Tuning a minibinder against a homeodomain-like domain

The target, a homeodomain-like domain: MSNPKHDWYGHAVKQVKKYPDKLIAENTAQSALWMYAINKAIKQTEGMDNGEDRMKAVQLVYFEDRYTIAGAADKLGYAEMTIRRWLSAFANLAGEYAGY

The starting design, a 90-residue minibinder: MSLKEKAAKAFKEIIEDFMKDMPEEDKKVVEEVLKEKGDRWAKDYVMLVEFAKSAKSPKEKERWLEIIKQHINIVLMVFRKAIEEARKKQ

Predicted complex (target, then binder):
């Protein structure tokens, strides 16, 4: 697992794993901020090289929270380090849109 | 009227507009949710409007306005889910 760049990285991952249903259930100003941030991160990621597959990894490992990185790598046909890099990039992007 | 008072009034008007053509059964469900959560939601809405007003650039203001839209969307989704659950009990 790669080292996070920022002290807030773990917090961003926790929020991403709540998307969308747990954030809706929390229904606070903070959850609205994270809904905005994650929606922006999704849109930007979809526009990247491999955007479709990056979003599949995010869906499997974060949103559904049912796959390990190894499981997602096997399912999508990528190296584990590639999946780790994509997931880390997504969480960082969400944190930046949240204002970190 | 202060910014806080204008924002609180606008939030109430958004909810009233959402409810205006609802069946009375659904309005009662929404009113029950509002008894529980409405004051906090109004305070959160007001706080977000104040952040948008205090924004130092047009880009930062746009971001806060989008966050406000997400807050409203969440409020309305909670209402829709509550109505849906109440109808399943019929």
């Amino acid at each position: 697992m790669s080292n996070p760049k920022h002290d807030w990285y773990g917090h961003a991952v926790k929020q991403v794993k709540k998307y969308p249903d747990k954030l809706i259930a929390e229904n606070t100003a903070q959850s609205a901020l994270w809904m905005y941030a994650i929606n922006k991160a999704i849109k930007q990621t979809e526009g990247m090289d491999n955007g479709e597959d990056r979003m599949k990894a995010v869906q499997l490992v974060y949103f559904e929270d049912r796959y390990t990185i190894a499981g997602a790598a096997d399912k999508l046909g990528y190296a584990e380090m590639t999946i780790r890099r994509w997931l880390s990039a997504f969480a960082n992007l969400a944190g930046e849109y949240a204002g970190y | 009227m202060s910014l806080k008072e204008k924002a609180a009034k606008a939030f109430k008007e958004i909810i009233e507009d959402f409810m205006k053509d609802m069946p009375e059964e659904d309005k009662k469900v929404v009113e029950e949710v509002l008894k529980e959560k409405g004051d906090r939601w109004a305070k959160d809405y007001v706080m977000l409007v104040e952040f948008a007003k205090s924004a130092k650039s047009p880009k930062e203001k746009e971001r806060w306005l989008e966050i406000i839209k997400q807050h409203i969307n969440i409020v309305l989704m909670v209402f829709r889910k509550a109505i849906e659950e109440a109808r399943k009990k019929q």

The site is mostly helical, centering on target residues I24 to Y36, with N27 in a loop and Y97 contributing from near the chain's end. The binder meets it with helices 2 and 3. All structures and outcomes here come from computation, and no affinity has been measured. Each trial mutates the best binder so far, called the parent.

Trial 1 is K37E+R63S. Binder K37 only grazes target N27, while R63 lies against target Y36 and hydrogen-bonds to the backbone of Y97. The variant ranks far worse and has no reliable docking pose. Serine is probably too short to replace arginine, though the charge reversal at 37 may also matter.

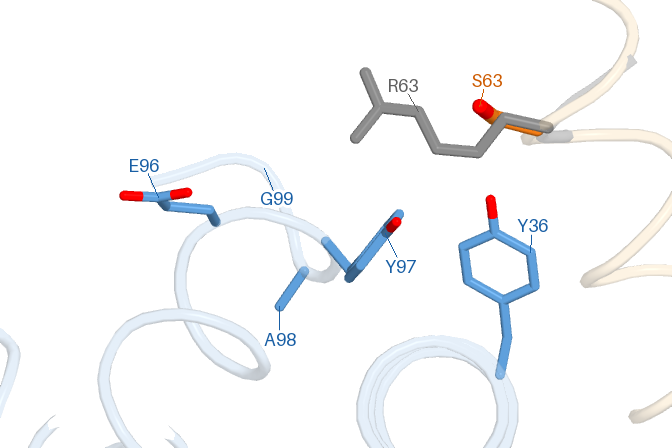
R63S overlaid on the parent's pose near target Y36 and Y97, with the old side chain gray, the new one orange and the target blue. Dashes in these pictures mark polar contacts in a single prediction; the text counts only contacts that most of the models share.

In trial 2, W64M+V78F, W64 brushes target L33 and V78 brushes I24 and N27. The pair is predicted to be strongly deleterious, leaving the binder's placement uncertain. Such marginal contacts do not explain so large a loss.

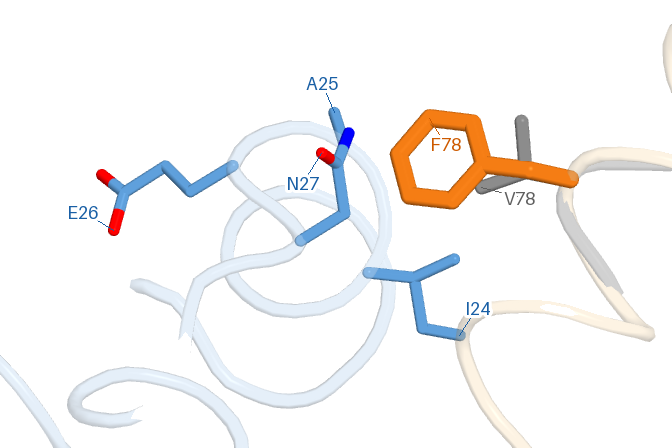
V78F on the parent's pose, beside target I24 and N27.

Trial 3 makes D44Y+M77R. D44 rests on target A29 and hydrogen-bonds to its backbone, and M77 leans on I24. This design ranks worse, without a dependable pose. Tyrosine likely cannot reproduce aspartate's short-range bond, and arginine brings charge to a hydrophobic contact.

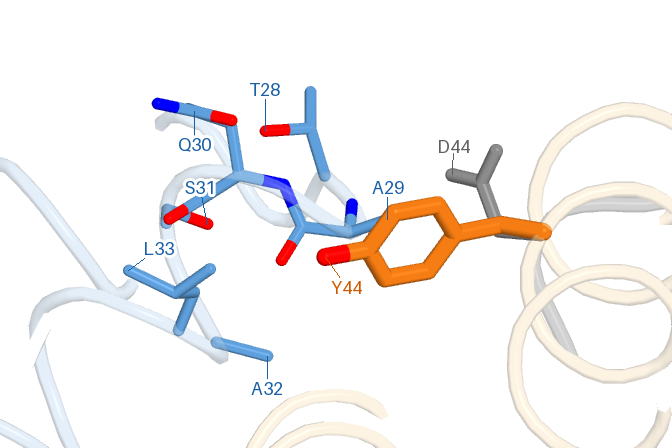
D44Y on the parent's pose, near target T28 and A29.

Trial 4, W41T+D44W, changes W41, which touches and hydrogen-bonds to target N27, along with D44, the partner of A29. Predicted binding is much worse, and no convincing complex forms. Threonine may cover too little of N27, while tryptophan may crowd A29.

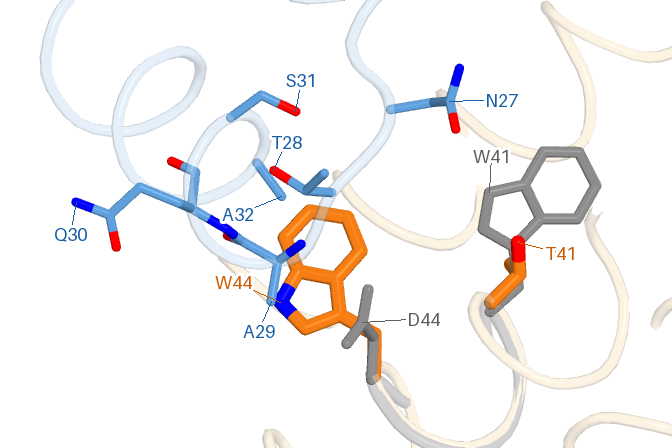
W41T+D44W on the parent's pose, around target N27 and A29.

R63I+I67L follows in trial 5. R63 reaches target Y36 and Y97, and I67 nestles among A32, L33 and Y36. The ranking falls sharply and the pose is unreliable. Isoleucine's side chain cannot donate arginine's hydrogen bond, and leucine's different branching may fit the hydrophobic patch poorly.

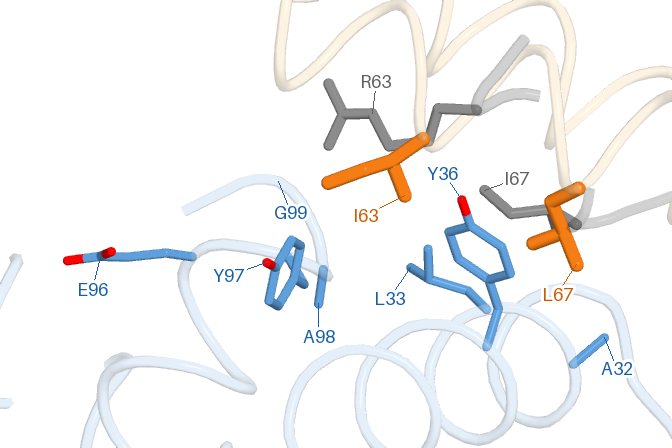
R63I+I67L with target A32, L33, Y36 and Y97.

Trial 6 tests D44N+R63Q, replacing the residues that bond to the target backbone at A29 and Y97. The result ranks far worse, with no trustworthy pose. Both amides can still form hydrogen bonds, so polarity alone seems insufficient; charge or reach may matter at one or both positions.

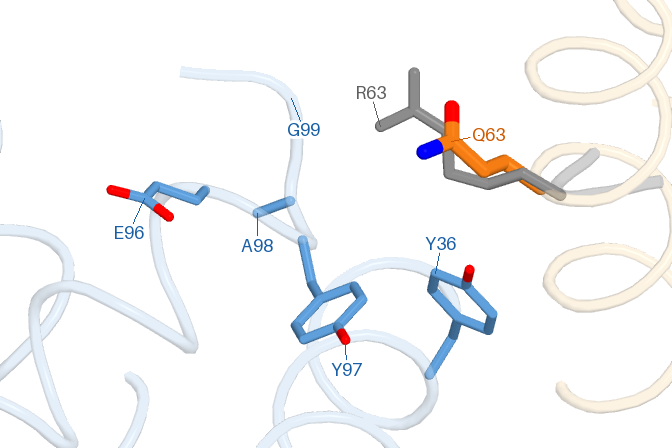
R63Q on the parent's pose, near target Y36 and Y97.

Trial 7, D44Y+L48I, alters two helix 2 residues that both sit against target A29. The variant is predicted to bind much worse and cannot be placed with confidence. Losing aspartate is again a suspect, and isoleucine's branching close to the backbone could also disturb the fit.

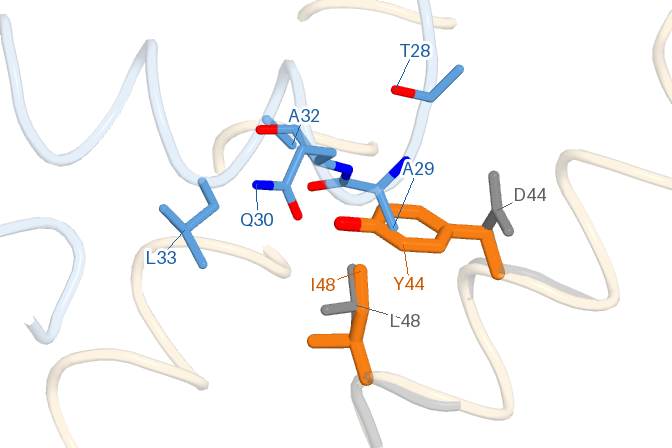
D44Y+L48I on the parent's pose, around target A29.

In trial 8, R63E+E66Y, both original residues touch target Y36, and R63 also bonds to Y97. The design drops far below the parent, with its docking unresolved. Glutamate cannot donate a hydrogen bond to a backbone carbonyl, a plausible cause, though tyrosine's effect cannot be separated.

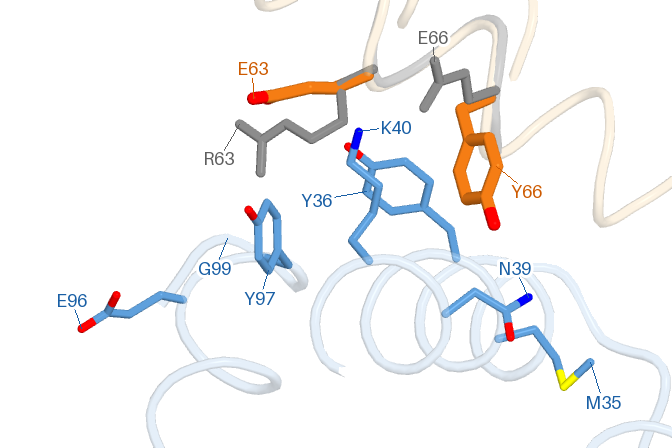
R63E+E66Y on the parent's pose, by target Y36 and Y97.

Trial 9 combines L48F+Q70H. L48 contacts target A29, and Q70 lies over A32 and Y36. These mutations are predicted to be highly deleterious, and no credible pose emerges. Rigid rings may fit poorly where more flexible side chains meet the target's alanines.

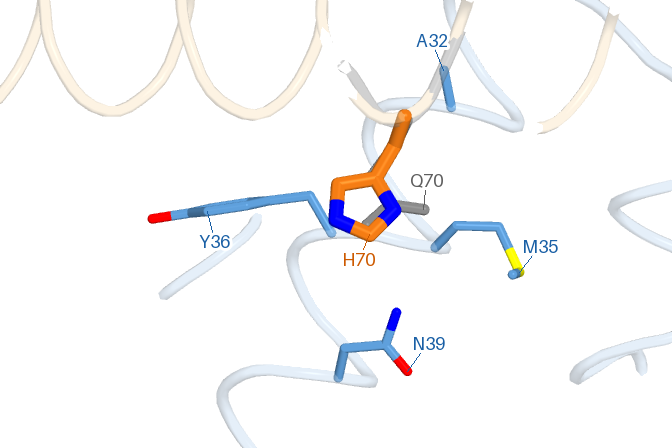
Q70H on the parent's pose, facing target A32, M35 and Y36.

Trial 10 is W41F+M47Y. W41 lies against target N27 and hydrogen-bonds to it, backbone included, while M47 just skims A29. The variant ranks far better and becomes the parent. F41 keeps the contact with N27 without the hydrogen bonds, and Y47 stays peripheral. Elsewhere, binder I74 gains target S31 and M35, and K81 forms a salt bridge with D21. The smaller ring may let helix 3 settle more closely, but neither mutation can be credited alone.

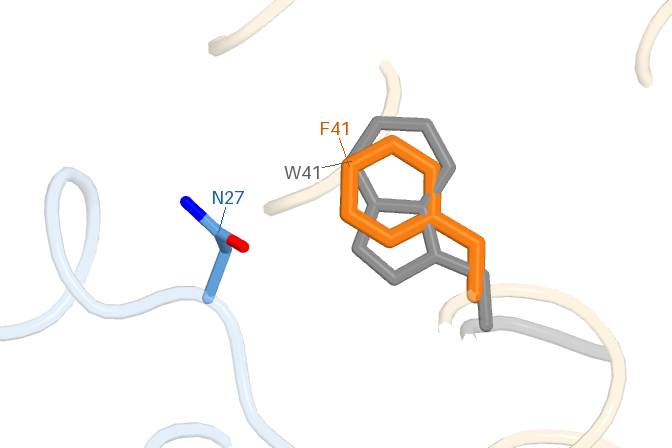
W41F next to target N27.

From this parent, trial 11 makes D44Y+E66R, at the contacts with target A29 and Y36 respectively. Predicted binding is far worse, and the pose is in doubt. Aspartate's backbone bond may still be needed, although reversing the charge at 66 could contribute.

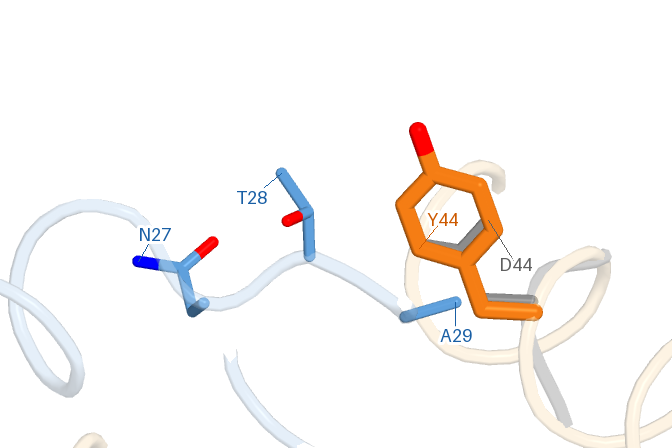
D44Y on the parent's pose, beside target N27, T28 and A29.

Trial 12 tries I74L+V78I. I74 fits among target I24, N27, S31, A32 and M35, and V78 now rests on N27. The design ranks much worse and lacks a reliable pose. Both swaps preserve hydrophobicity, which suggests that this surface is sensitive to shape.

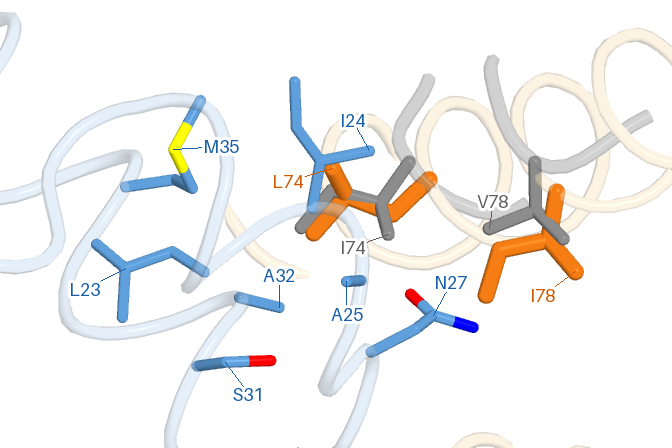
I74L+V78I among target I24, N27, S31, A32 and M35.

In trial 13, R63F+V78N, R63 touches target Y36 and by now bonds to the backbones of both Y97 and A98, while V78 meets N27. The pair is predicted to be severely deleterious, with no settled docking. Phenylalanine cannot make those bonds, and asparagine may pack less well than valine.

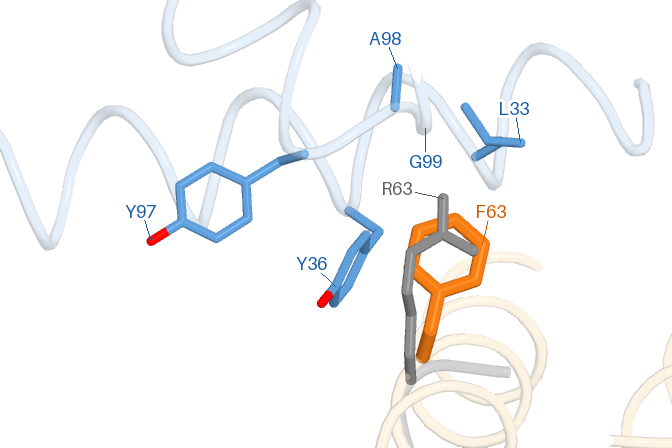
R63F on the parent's pose, near target Y36, Y97 and A98.

Trial 14, L48M+I74P, replaces L48 on target A29 and I74 in the patch between I24 and M35. It ranks far worse, and the binder's position is uncertain. Proline lacks the backbone NH that a helix needs and probably distorts helix 3, obscuring any effect of methionine.

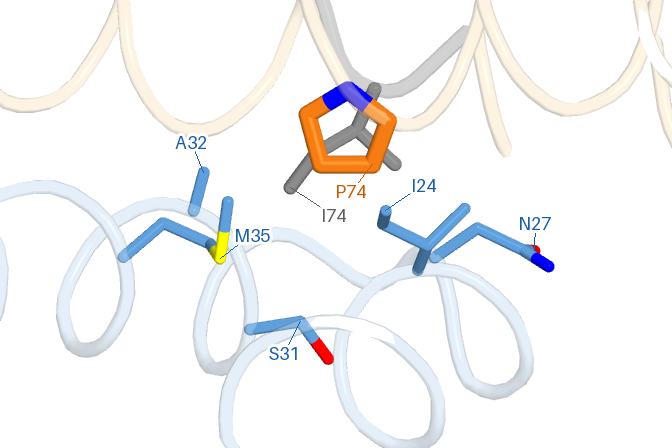
I74P on the parent's pose, facing target I24, A32 and M35.

Trial 15 makes Q70M+K81R. Q70 contacts target A32, M35 and Y36, and K81 pairs with D21. The variant is predicted to bind better and is carried forward. M70 keeps A32 and M35 but leaves Y36, R81 retains the salt bridge and adds contact with I24, and I74 loses S31. Flexible, nonpolar methionine may suit this hydrophobic surface, and arginine may help by reaching both partners; their shares are unknown.

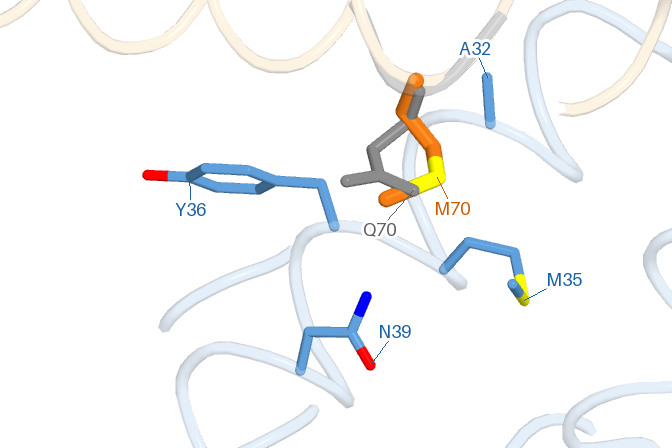
Q70M with target A32, M35 and Y36.

Trial 16 is I67V+H71Y. I67 sits among target A32, L33 and Y36, while H71 lightly touches T28 and A32. The pair is predicted to be neutral, so the parent stays. V67 keeps the same partners, and Y71 hydrogen-bonds to the N27 backbone and lies against T28, A29 and A32. These new contacts may add little, or may offset a loss from the smaller valine.

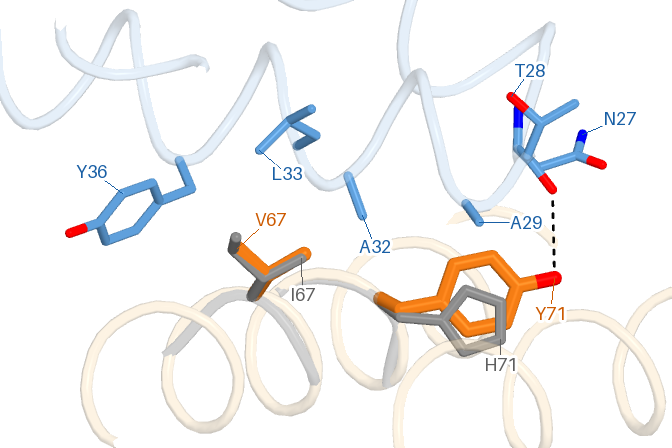
I67V+H71Y with target N27, T28, A29, A32, L33 and Y36.

The best design carries W41F+M47Y+Q70M+K81R, ranks far better than the start and has a confidently predicted interface: MSLKEKAAKAFKEIIEDFMKDMPEEDKKVVEEVLKEKGDRFAKDYVYLVEFAKSAKSPKEKERWLEIIKMHINIVLMVFRRAIEEARKKQ

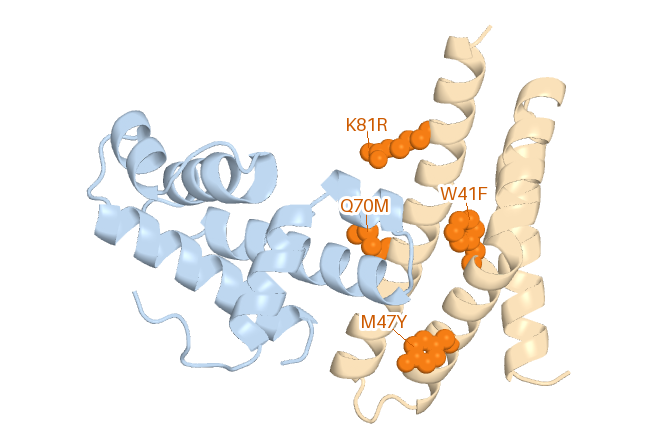
The whole final complex, with the target pale blue, the binder pale orange and the side chains that differ from the start as orange spheres.

For this target, the predictions favor well-fitted hydrophobic side chains along binder helix 3: isoleucine, or perhaps valine, at 67 against target A32, L33 and Y36, methionine at 70 against A32 and M35, isoleucine at 74 and methionine at 77 against I24, and valine at 78 by N27. On helix 2, they favor phenylalanine at 41 against N27, together with tyrosine at 47, and leucine at 48 against A29.

The favored polar anchors are binder R40 to target N27, D44 to the A29 backbone, R63 to the Y97 and A98 backbones, and R81 to D21. Every variant replacing D44 or R63 ranks worse, though always with a second mutation present. The predictions argue against losing those residues, crowding A29 with rings, putting proline in helix 3, or assuming that a similar hydrophobic side chain will fit equally well.